Side-chain changes in a minibinder against a mycobacterial mRNA interferase

This site on an mRNA interferase from Mycobacteriaceae poses a mixed chemical problem. A strand edge offers backbone hydrogen bonds, leucines and valines form a greasy surface beside it, and charges of both signs lie around the rim. A binder has to fit among all of these while paying for the water it displaces.

The target sequence is MGRTGLIWRGEVYHVDLGQPIGHEPAFRRPAVVVSVDILNNGPGGLVVVVPITTAGYGLRSHVELEPASSGLGHTSYARCDQLRVVSVERLSSRQGMISPEQMQAIDQALRFVLDL

The starting design, a 76-residue minibinder, is MRPLKLEYDAKGNEKLAKRVSKQIKEAAKKIAKKSGHLVTAVIIPNGLFLSIYLSASDDEANKELIAETFYILFNQ

Co-folded model of the target and the binder:
């Protein structure tokens, strides 16, 4: 269960969201950390993540991610309107890091969804 | 005024879920009273998580509701 090491904003992890209920999809999914590093590594033990999927809908809140350094196998989308505040214990293997350009796009999408 | 949806990891802890829910609802009520606007927090248990839906009819009330909600979640 345990994860060691520091968690940095923009890192992609597989996140264990618990077991599926009924016809829900499997709950181990990639997600990008969007909370600030002082919170990510602080005593509260929580991070804010945005889930990543392969389905693109062209929504302003969905940010296209390239597979390169992120560790993703396909073009994927960060769904910034589906924020999750999760225990750091749910973060498993680190998959990679999104680019600064992609993080900037996520920042803009988050400003949109959070009315900032 | 589209609702913000977020999921909170209550770890299946019923006491924690109830405490968080109460604190968020109280914050929404206080903000509604102070601002004079409609302020809504709907919280639905979903397995280990809480599904939290936040909305307000005023931009400043909405920003305050969101900020207070994250403060509550991170200070359990």
């Amino acid at each position: 269960m345990g994860r060691t090491g520091l968690i940095w904003r923009g890192e992609v992890y597989h996140v264990d969201l618990g077991q599926p209920i009924g016809h829900e999809p499997a709950f181990r999914r990639p997600a990008v950390v969007v909370s600030v590093d002082i919170l990510n590594n602080g005593p509260g033990g929580l991070v804010v993540v945005v889930p990543i999927t392969t389905a693109g809908y062209g929504l302003r809140s969905h940010v296209e991610l390239e597979p390169a350094s992120s560790g993703l196998g396909h073009t994927s989308y960060a769904r910034c309107d589906q924020l999750r505040v999760v225990s750091v214990e749910r973060l498993s293997s680190r998959q990679g890091m999104i680019s600064p350009e992609q993080m900037q796009a996520i920042d803009q999408a988050l400003r949109f969804v959070l009315d900032l | 005024m589209r609702p913000l949806k977020l999921e909170y990891d209550a770890k299946g802890n019923e006491k924690l879920a109830k405490r968080v829910s109460k604190q968020i609802k109280e914050a929404a009520k206080k903000i509604a009273k102070k601002s004079g606007h409609l302020v809504t927090a709907v919280i639905i248990p979903n397995g280990l998580f809480l599904s939290i839906y936040l909305s307000a009819s005023d931009d400043e009330a909405n920003k305050e509701l969101i900020a207070e909600t994250f403060y509550i979640l991170f200070n359990q």

The binder's first strand pairs with the target's strand edge, with its third strand and second helix alongside. Each round mutates the current lead, the best design so far. All structures and outcomes here are computed rather than measured, and real binding may differ.

Round 1 combines Leu4Ile in the first strand with Phe70Met in the second helix, where the old residues touch target Leu114 and Val85, respectively. The pair is computed to be about neutral, and the starting design remains the current lead. Both replacements keep those contacts, which suggests some tolerance for other hydrophobic side chains of similar size.

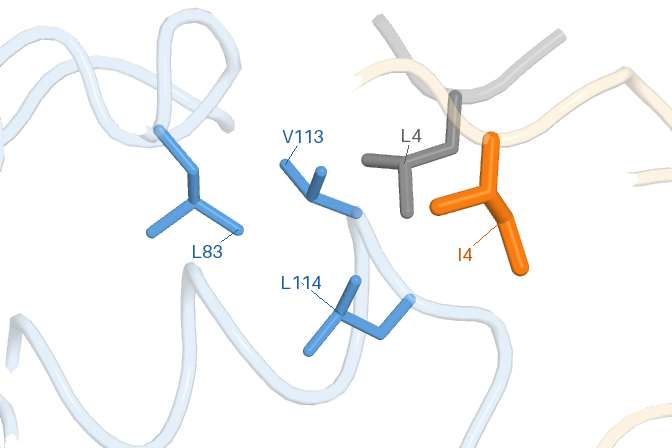
Leu4Ile beside target Leu83, Val113 and Leu114, with the old side chain in gray, the new one in orange and target residues in blue. The close-ups each come from a single predicted structure, whose polar contacts are dashed; the description keeps to bonds found in a majority of the models.

Round 2 tries Leu6Gln, where the binder's leucine rests against target Leu83. This is computed to be strongly unfavorable. No reliable bound arrangement emerges, plausibly because a polar amide is a poor partner for the target's leucine.

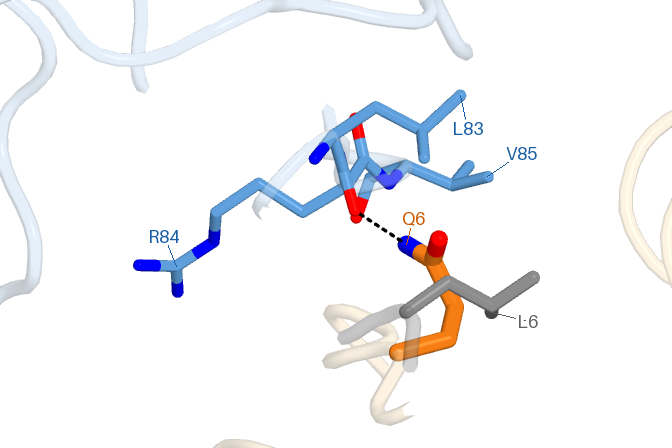
Leu6Gln with target Leu83, Arg84 and Val85.

Round 3 pairs Arg2Tyr with Phe74Ile. Binder Arg2 lies in a loop without steady target contact, while Phe74, on the second helix, nestles among target Leu39, Leu46, Val48 and Val85. The result is computed to be very unfavorable, leaving the binder's placement uncertain. Isoleucine may be too small to replace the ring, although the tyrosine could contribute.

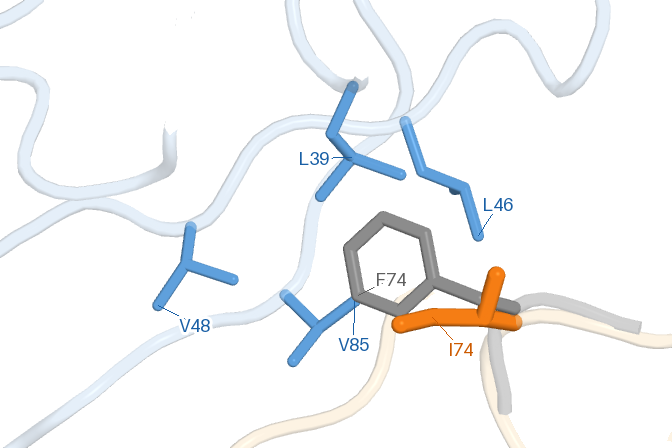
Phe74Ile with target Leu39, Leu46, Val48 and Val85.

In round 4, Leu48Asp changes a loop residue that grazes target Gly18 and Arg90, and Leu73Asn changes a helix residue lying against target Val85. Together they are computed to be strongly unfavorable, and no dependable complex is predicted. Putting polar asparagine against valine is a likely cost, but this round cannot separate the mutations.

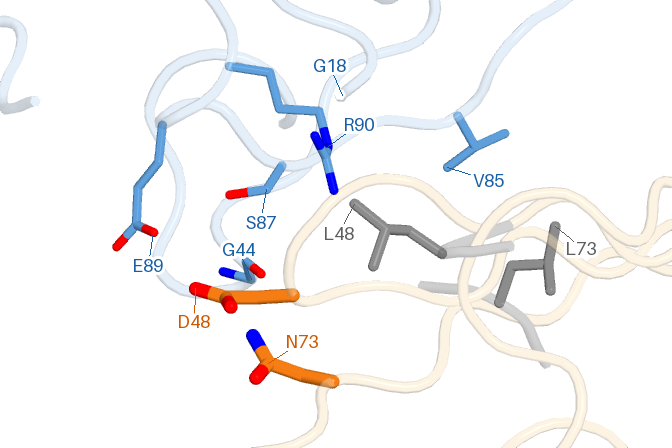
Leu48Asp and Leu73Asn overlaid on the earlier design's pose, near target Gly18, Val85 and Arg90.

Round 5 makes Leu4Val and Tyr8Ile in the first strand, whose original residues meet target Leu114 and Val85, respectively. By a wide margin, the variant is computed to be unfavorable. Its contacts cannot be read reliably, but shrinking both side chains could leave the hydrophobic surface poorly covered.

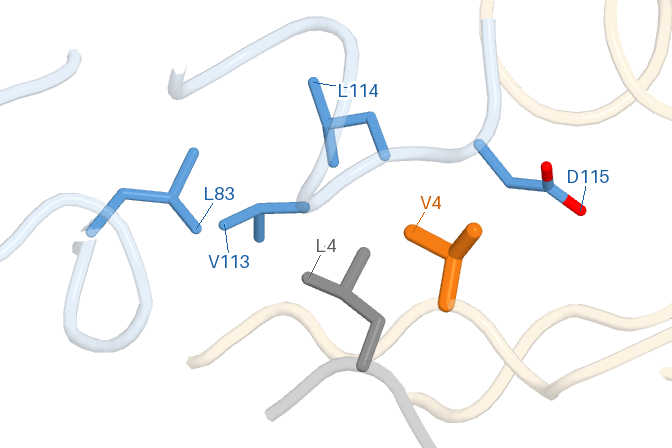
Leu4Val with target Leu83, Val113, Leu114 and Asp115.

Round 6 introduces Glu7Thr. The binder's glutamate lies along target Arg84, and its backbone hydrogen-bonds to the backbone of target Leu83 and Val85. The mutation is computed to be unfavorable. Threonine preserves these contacts, but binder Phe49 loses target Val86 and binder Phe70 loses target Val85. A shorter, uncharged side chain may suit the arginine less well and shift the surrounding packing.

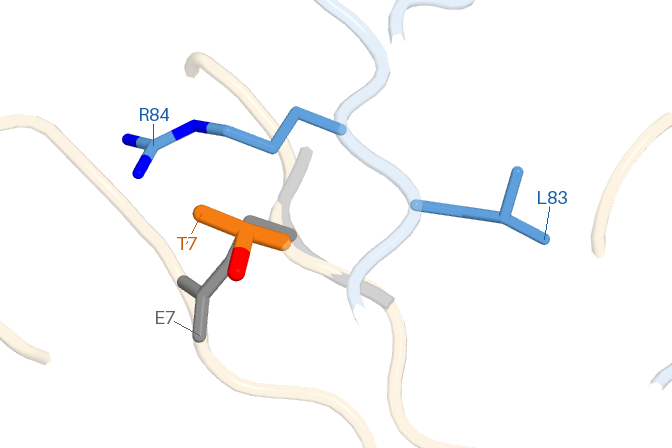
Glu7Thr with target Leu83 and Arg84.

Round 7 brings Asp9Val and Phe49Glu. Both old residues touch target Val86 and Arg90, and the aspartate also forms a salt bridge with Arg90 and hydrogen bonds to the target backbone at Val85 and Ser87. The combination is computed to be highly unfavorable, with no trustworthy binding geometry. Valine cannot supply the aspartate's charge, nor glutamate the ring's broad face, and either loss could matter.

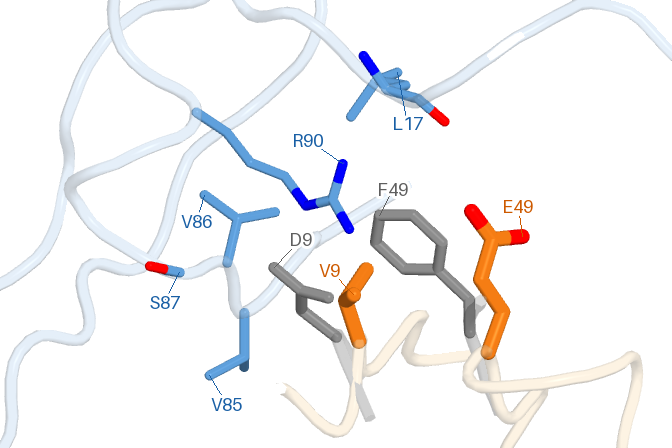
Asp9Val and Phe49Glu overlaid on the earlier design's pose, near target Val86, Ser87 and Arg90.

Round 8 tests Leu6Phe, returning to the leucine that contacts target Leu83. The effect is computed to be strongly unfavorable, and the binder has no well-defined placement. Since both glutamine and phenylalanine fare badly, this position probably depends on shape as well as hydrophobicity.

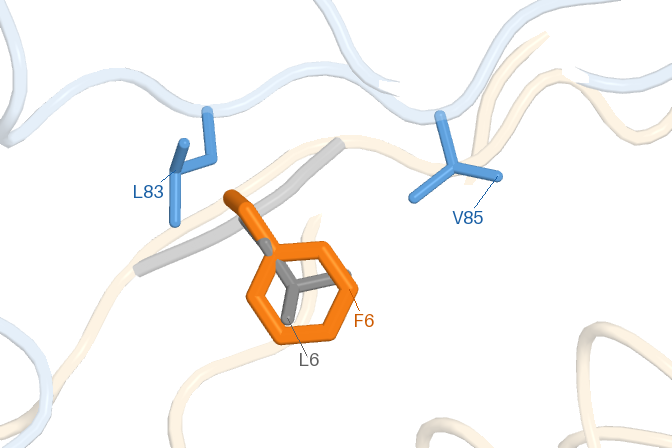
Leu6Phe overlaid on the earlier design's pose, near target Leu83 and Val85.

Round 9 joins Lys5His to Asp9Gln. The lysine only brushes target Asp81 and Leu83, whereas the aspartate bonds to target Val85, Ser87 and Arg90. This variant is computed to be very unfavorable and yields no reliable complex. Removing the negative charge beside Arg90 would fit round 7 too, though neither round isolates it.

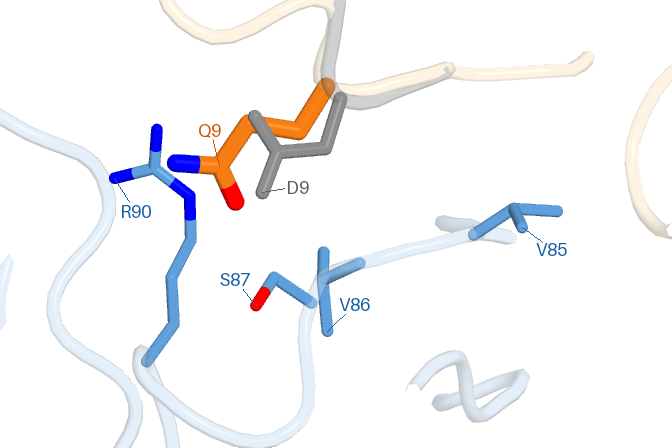
Asp9Gln overlaid on the earlier design's pose, near target Val85, Val86, Ser87 and Arg90.

Round 10 makes Phe49Asp alone, replacing the third-strand ring that leans on target Val86 and Arg90. The exchange is computed to be unfavorable. Aspartate gains a salt bridge to Arg90 but gives up the packing, so nonpolar contact appears more valuable here than a charge pair.

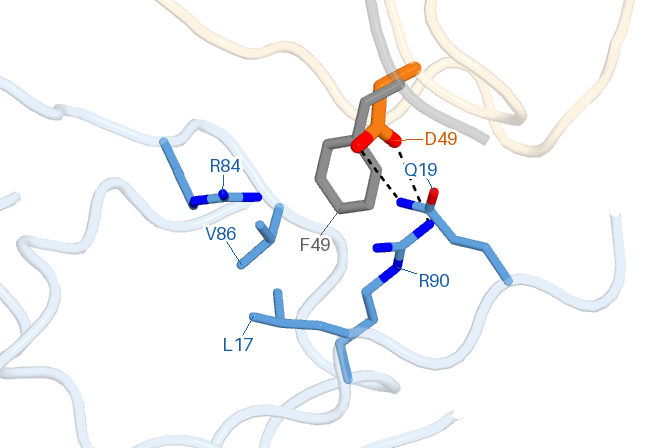
Phe49Asp with target Leu17, Val86 and Arg90.

In round 11, Glu7Gln alters the strand residue beside target Arg84, and Phe49Val alters the ring against target Val86 and Arg90. The pair is computed to be markedly unfavorable, with the interface left unresolved. The lost charge, the smaller hydrophobic surface or both may be responsible.

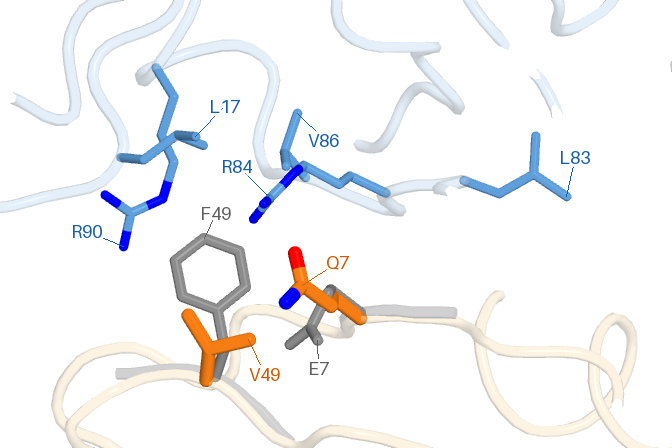
Glu7Gln and Phe49Val overlaid on the earlier design's pose, near target Arg84, Val86 and Arg90.

Round 12 changes the same residues, with the same original contacts, through Glu7Pro and Phe49Tyr. This is computed to be strongly unfavorable, and the binder cannot be placed with confidence. Proline lacks the backbone amide hydrogen used in strand pairing, making it a plausible cause, though the tyrosine's share is unknown.

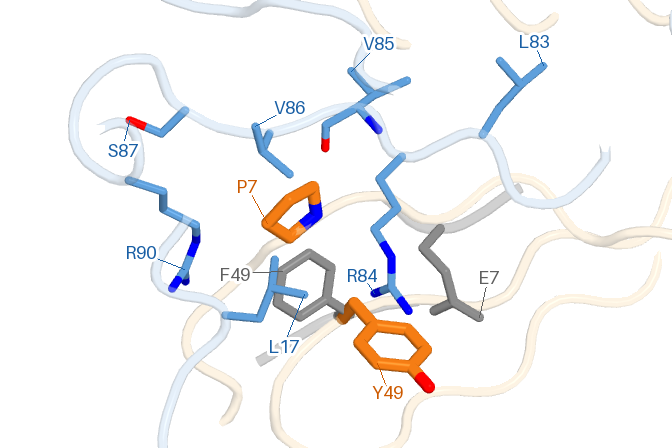
Glu7Pro and Phe49Tyr overlaid on the earlier design's pose, near target Leu83, Val85, Val86 and Arg90.

Round 13 places Asn62Lys in the second helix, where the asparagine hydrogen-bonds to target Asp115. The mutation is computed to be favorable, and this variant becomes the current lead. Lysine lies against Asp115 and forms a salt bridge with it, so a complementary charge probably serves better than a neutral amide.

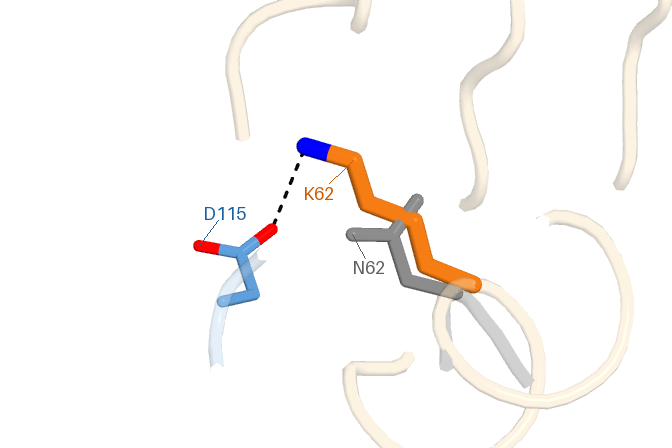
Asn62Lys with target Asp115.

Round 14 adds Leu6Met and Glu7Trp, at residues whose side chains meet target Leu83 and Arg84, respectively. Against the current lead, they are computed to be highly unfavorable, giving no dependable bound structure. Methionine may fit less snugly than leucine, or bulky tryptophan may disturb the paired strands.

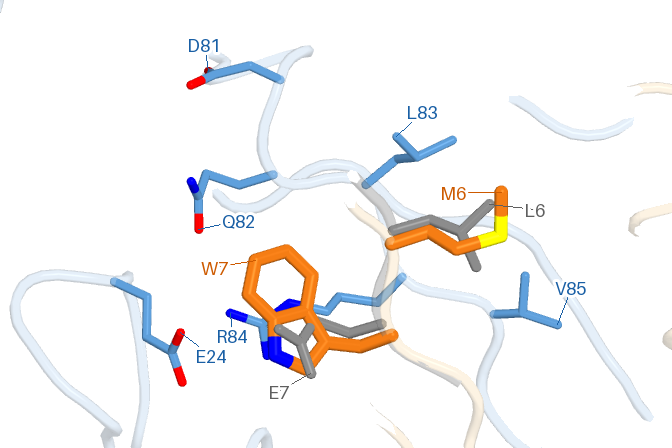
Leu6Met and Glu7Trp with target Glu24, Leu83, Arg84 and Val85.

Round 15 combines Arg2Met and Leu48Asp. In the current lead, Arg2 touches target Phe112, while Leu48 skims target Leu17, Gly18 and Arg90. The pair is computed to be favorable, and both are carried forward. Met2 has no steady contact and binder Lys62 loses its salt bridge, but Asp48 forms one with target Arg90. That pairing is a likely source of the gain, though it is not isolated. It also points to Leu73Asn as the probable liability in round 4.

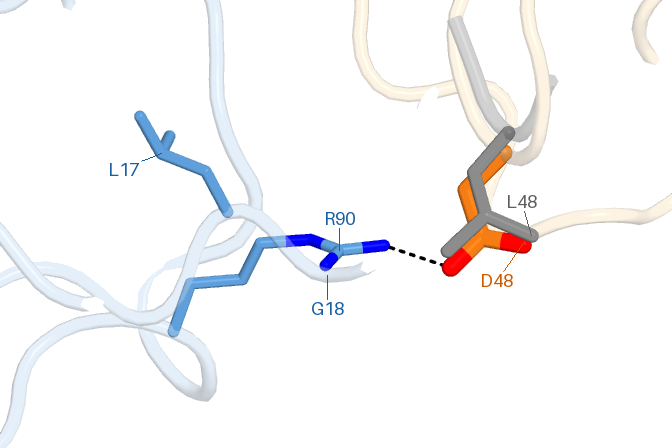
Leu48Asp with target Leu17, Gly18 and Arg90.

Round 16 tries Leu4Val and Glu7Val, where leucine contacts target Leu114 and glutamate lies along target Arg84. The outcome is computed to be strongly unfavorable. Both valines retain those contacts, and the strands stay paired. Elsewhere, binder Phe49 trades target Val86 for Gly18, and binder Asn46 gains a hydrogen bond to the backbone of target Gln19. This suggests a shifted fit, but the contacts do not explain so large a penalty.

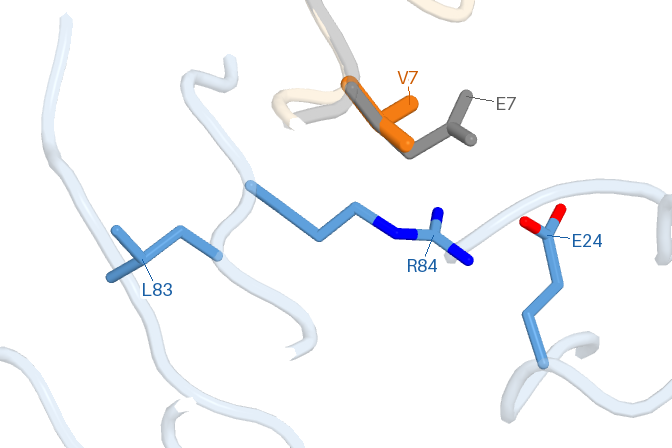
Glu7Val with target Glu24, Leu83 and Arg84.

Round 17 makes Asp48Glu and Asp59Arg. Binder Asp48 is salt-bridged to target Arg90, while Asp59, in the second helix, sits near the like charge of target Asp115. Together the mutations are computed to be favorable, and both enter the current lead. Glu48 keeps the bridge to Arg90, Arg59 rests on Asp115 and pairs with its charge, and Lys62 regains its own bridge there. Turning repulsion into attraction probably helps, although glutamate's longer reach may also contribute.

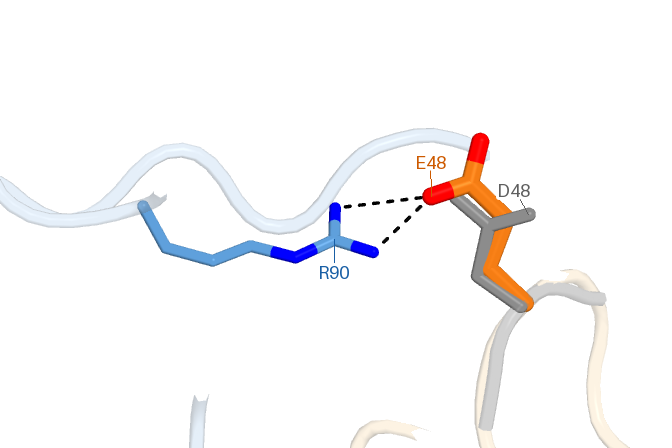
Asp48Glu with target Arg90.

Round 18 couples Glu7Val with Phe49Tyr. The glutamate flanks target Arg84, and the phenylalanine now touches target Leu17, Val86 and Arg90. The variant is computed to be unfavorable and is set aside. Valine keeps the strand pairing and the Arg84 contact. Tyrosine still touches Leu17 and hydrogen-bonds to its backbone and to Arg90, but no longer packs against Val86 or Arg90. The new bonds may not repay the lost packing and the missing glutamate charge.

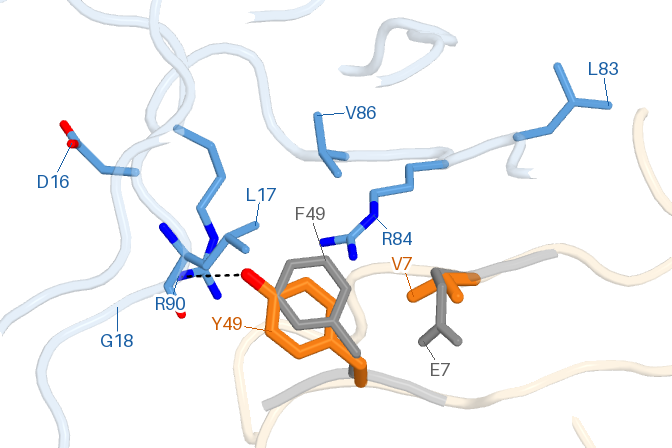
Glu7Val and Phe49Tyr with target Leu17, Arg84, Val86 and Arg90.

The best design overall comes from round 17 and carries Arg2Met, Leu48Glu, Asp59Arg and Asn62Lys relative to the start. It is computed to be far more favorable than the starting design, and its interface is predicted with confidence.

Its sequence is MMPLKLEYDAKGNEKLAKRVSKQIKEAAKKIAKKSGHLVTAVIIPNGEFLSIYLSASDREAKKELIAETFYILFNQ

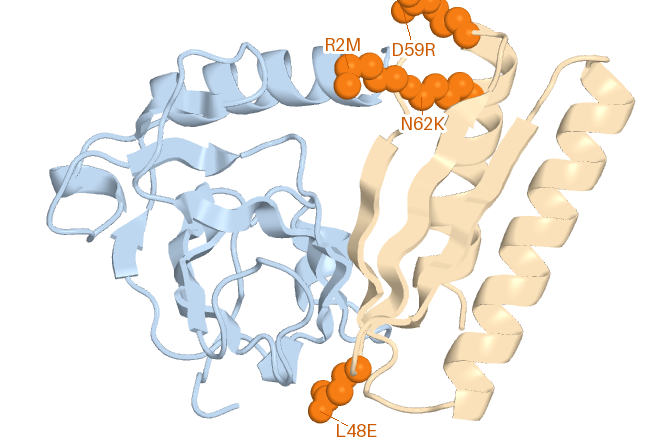
The whole final complex, with the target in pale blue, the binder in pale orange and side chains that differ from the start as orange spheres.

The predictions favor a binder whose first strand pairs with target Leu83 and Val85 through the backbone of positions 7 and 9, surrounded by closely fitted hydrophobic side chains. Binder Leu6 covers target Leu83, Leu4 and Ile66 cover target Leu114, and Tyr8, Phe70, Leu73 and Phe74 gather around target Val85, with Phe74 also reaching target Leu39, Leu46 and Val48. Phenylalanine is preferred at binder position 49, against target Val86, and glutamate at position 7, beside target Arg84. Isoleucine at 4 and methionine at 70 are tolerated together.

At the rim, the predictions favor complementary charges, with acidic residues at binder positions 9 and 48 facing target Arg90 and basic ones at 59 and 62 facing target Asp115. They argue against glutamine or phenylalanine at position 6, threonine at 7, and trading the ring at 49 for a salt bridge. Less directly, since the evidence comes from paired mutations, they discourage proline in the pairing strand, smaller or polar replacements at 4, 8, 73 and 74, removing the charge at 9, and leaving an acidic side chain beside target Asp115.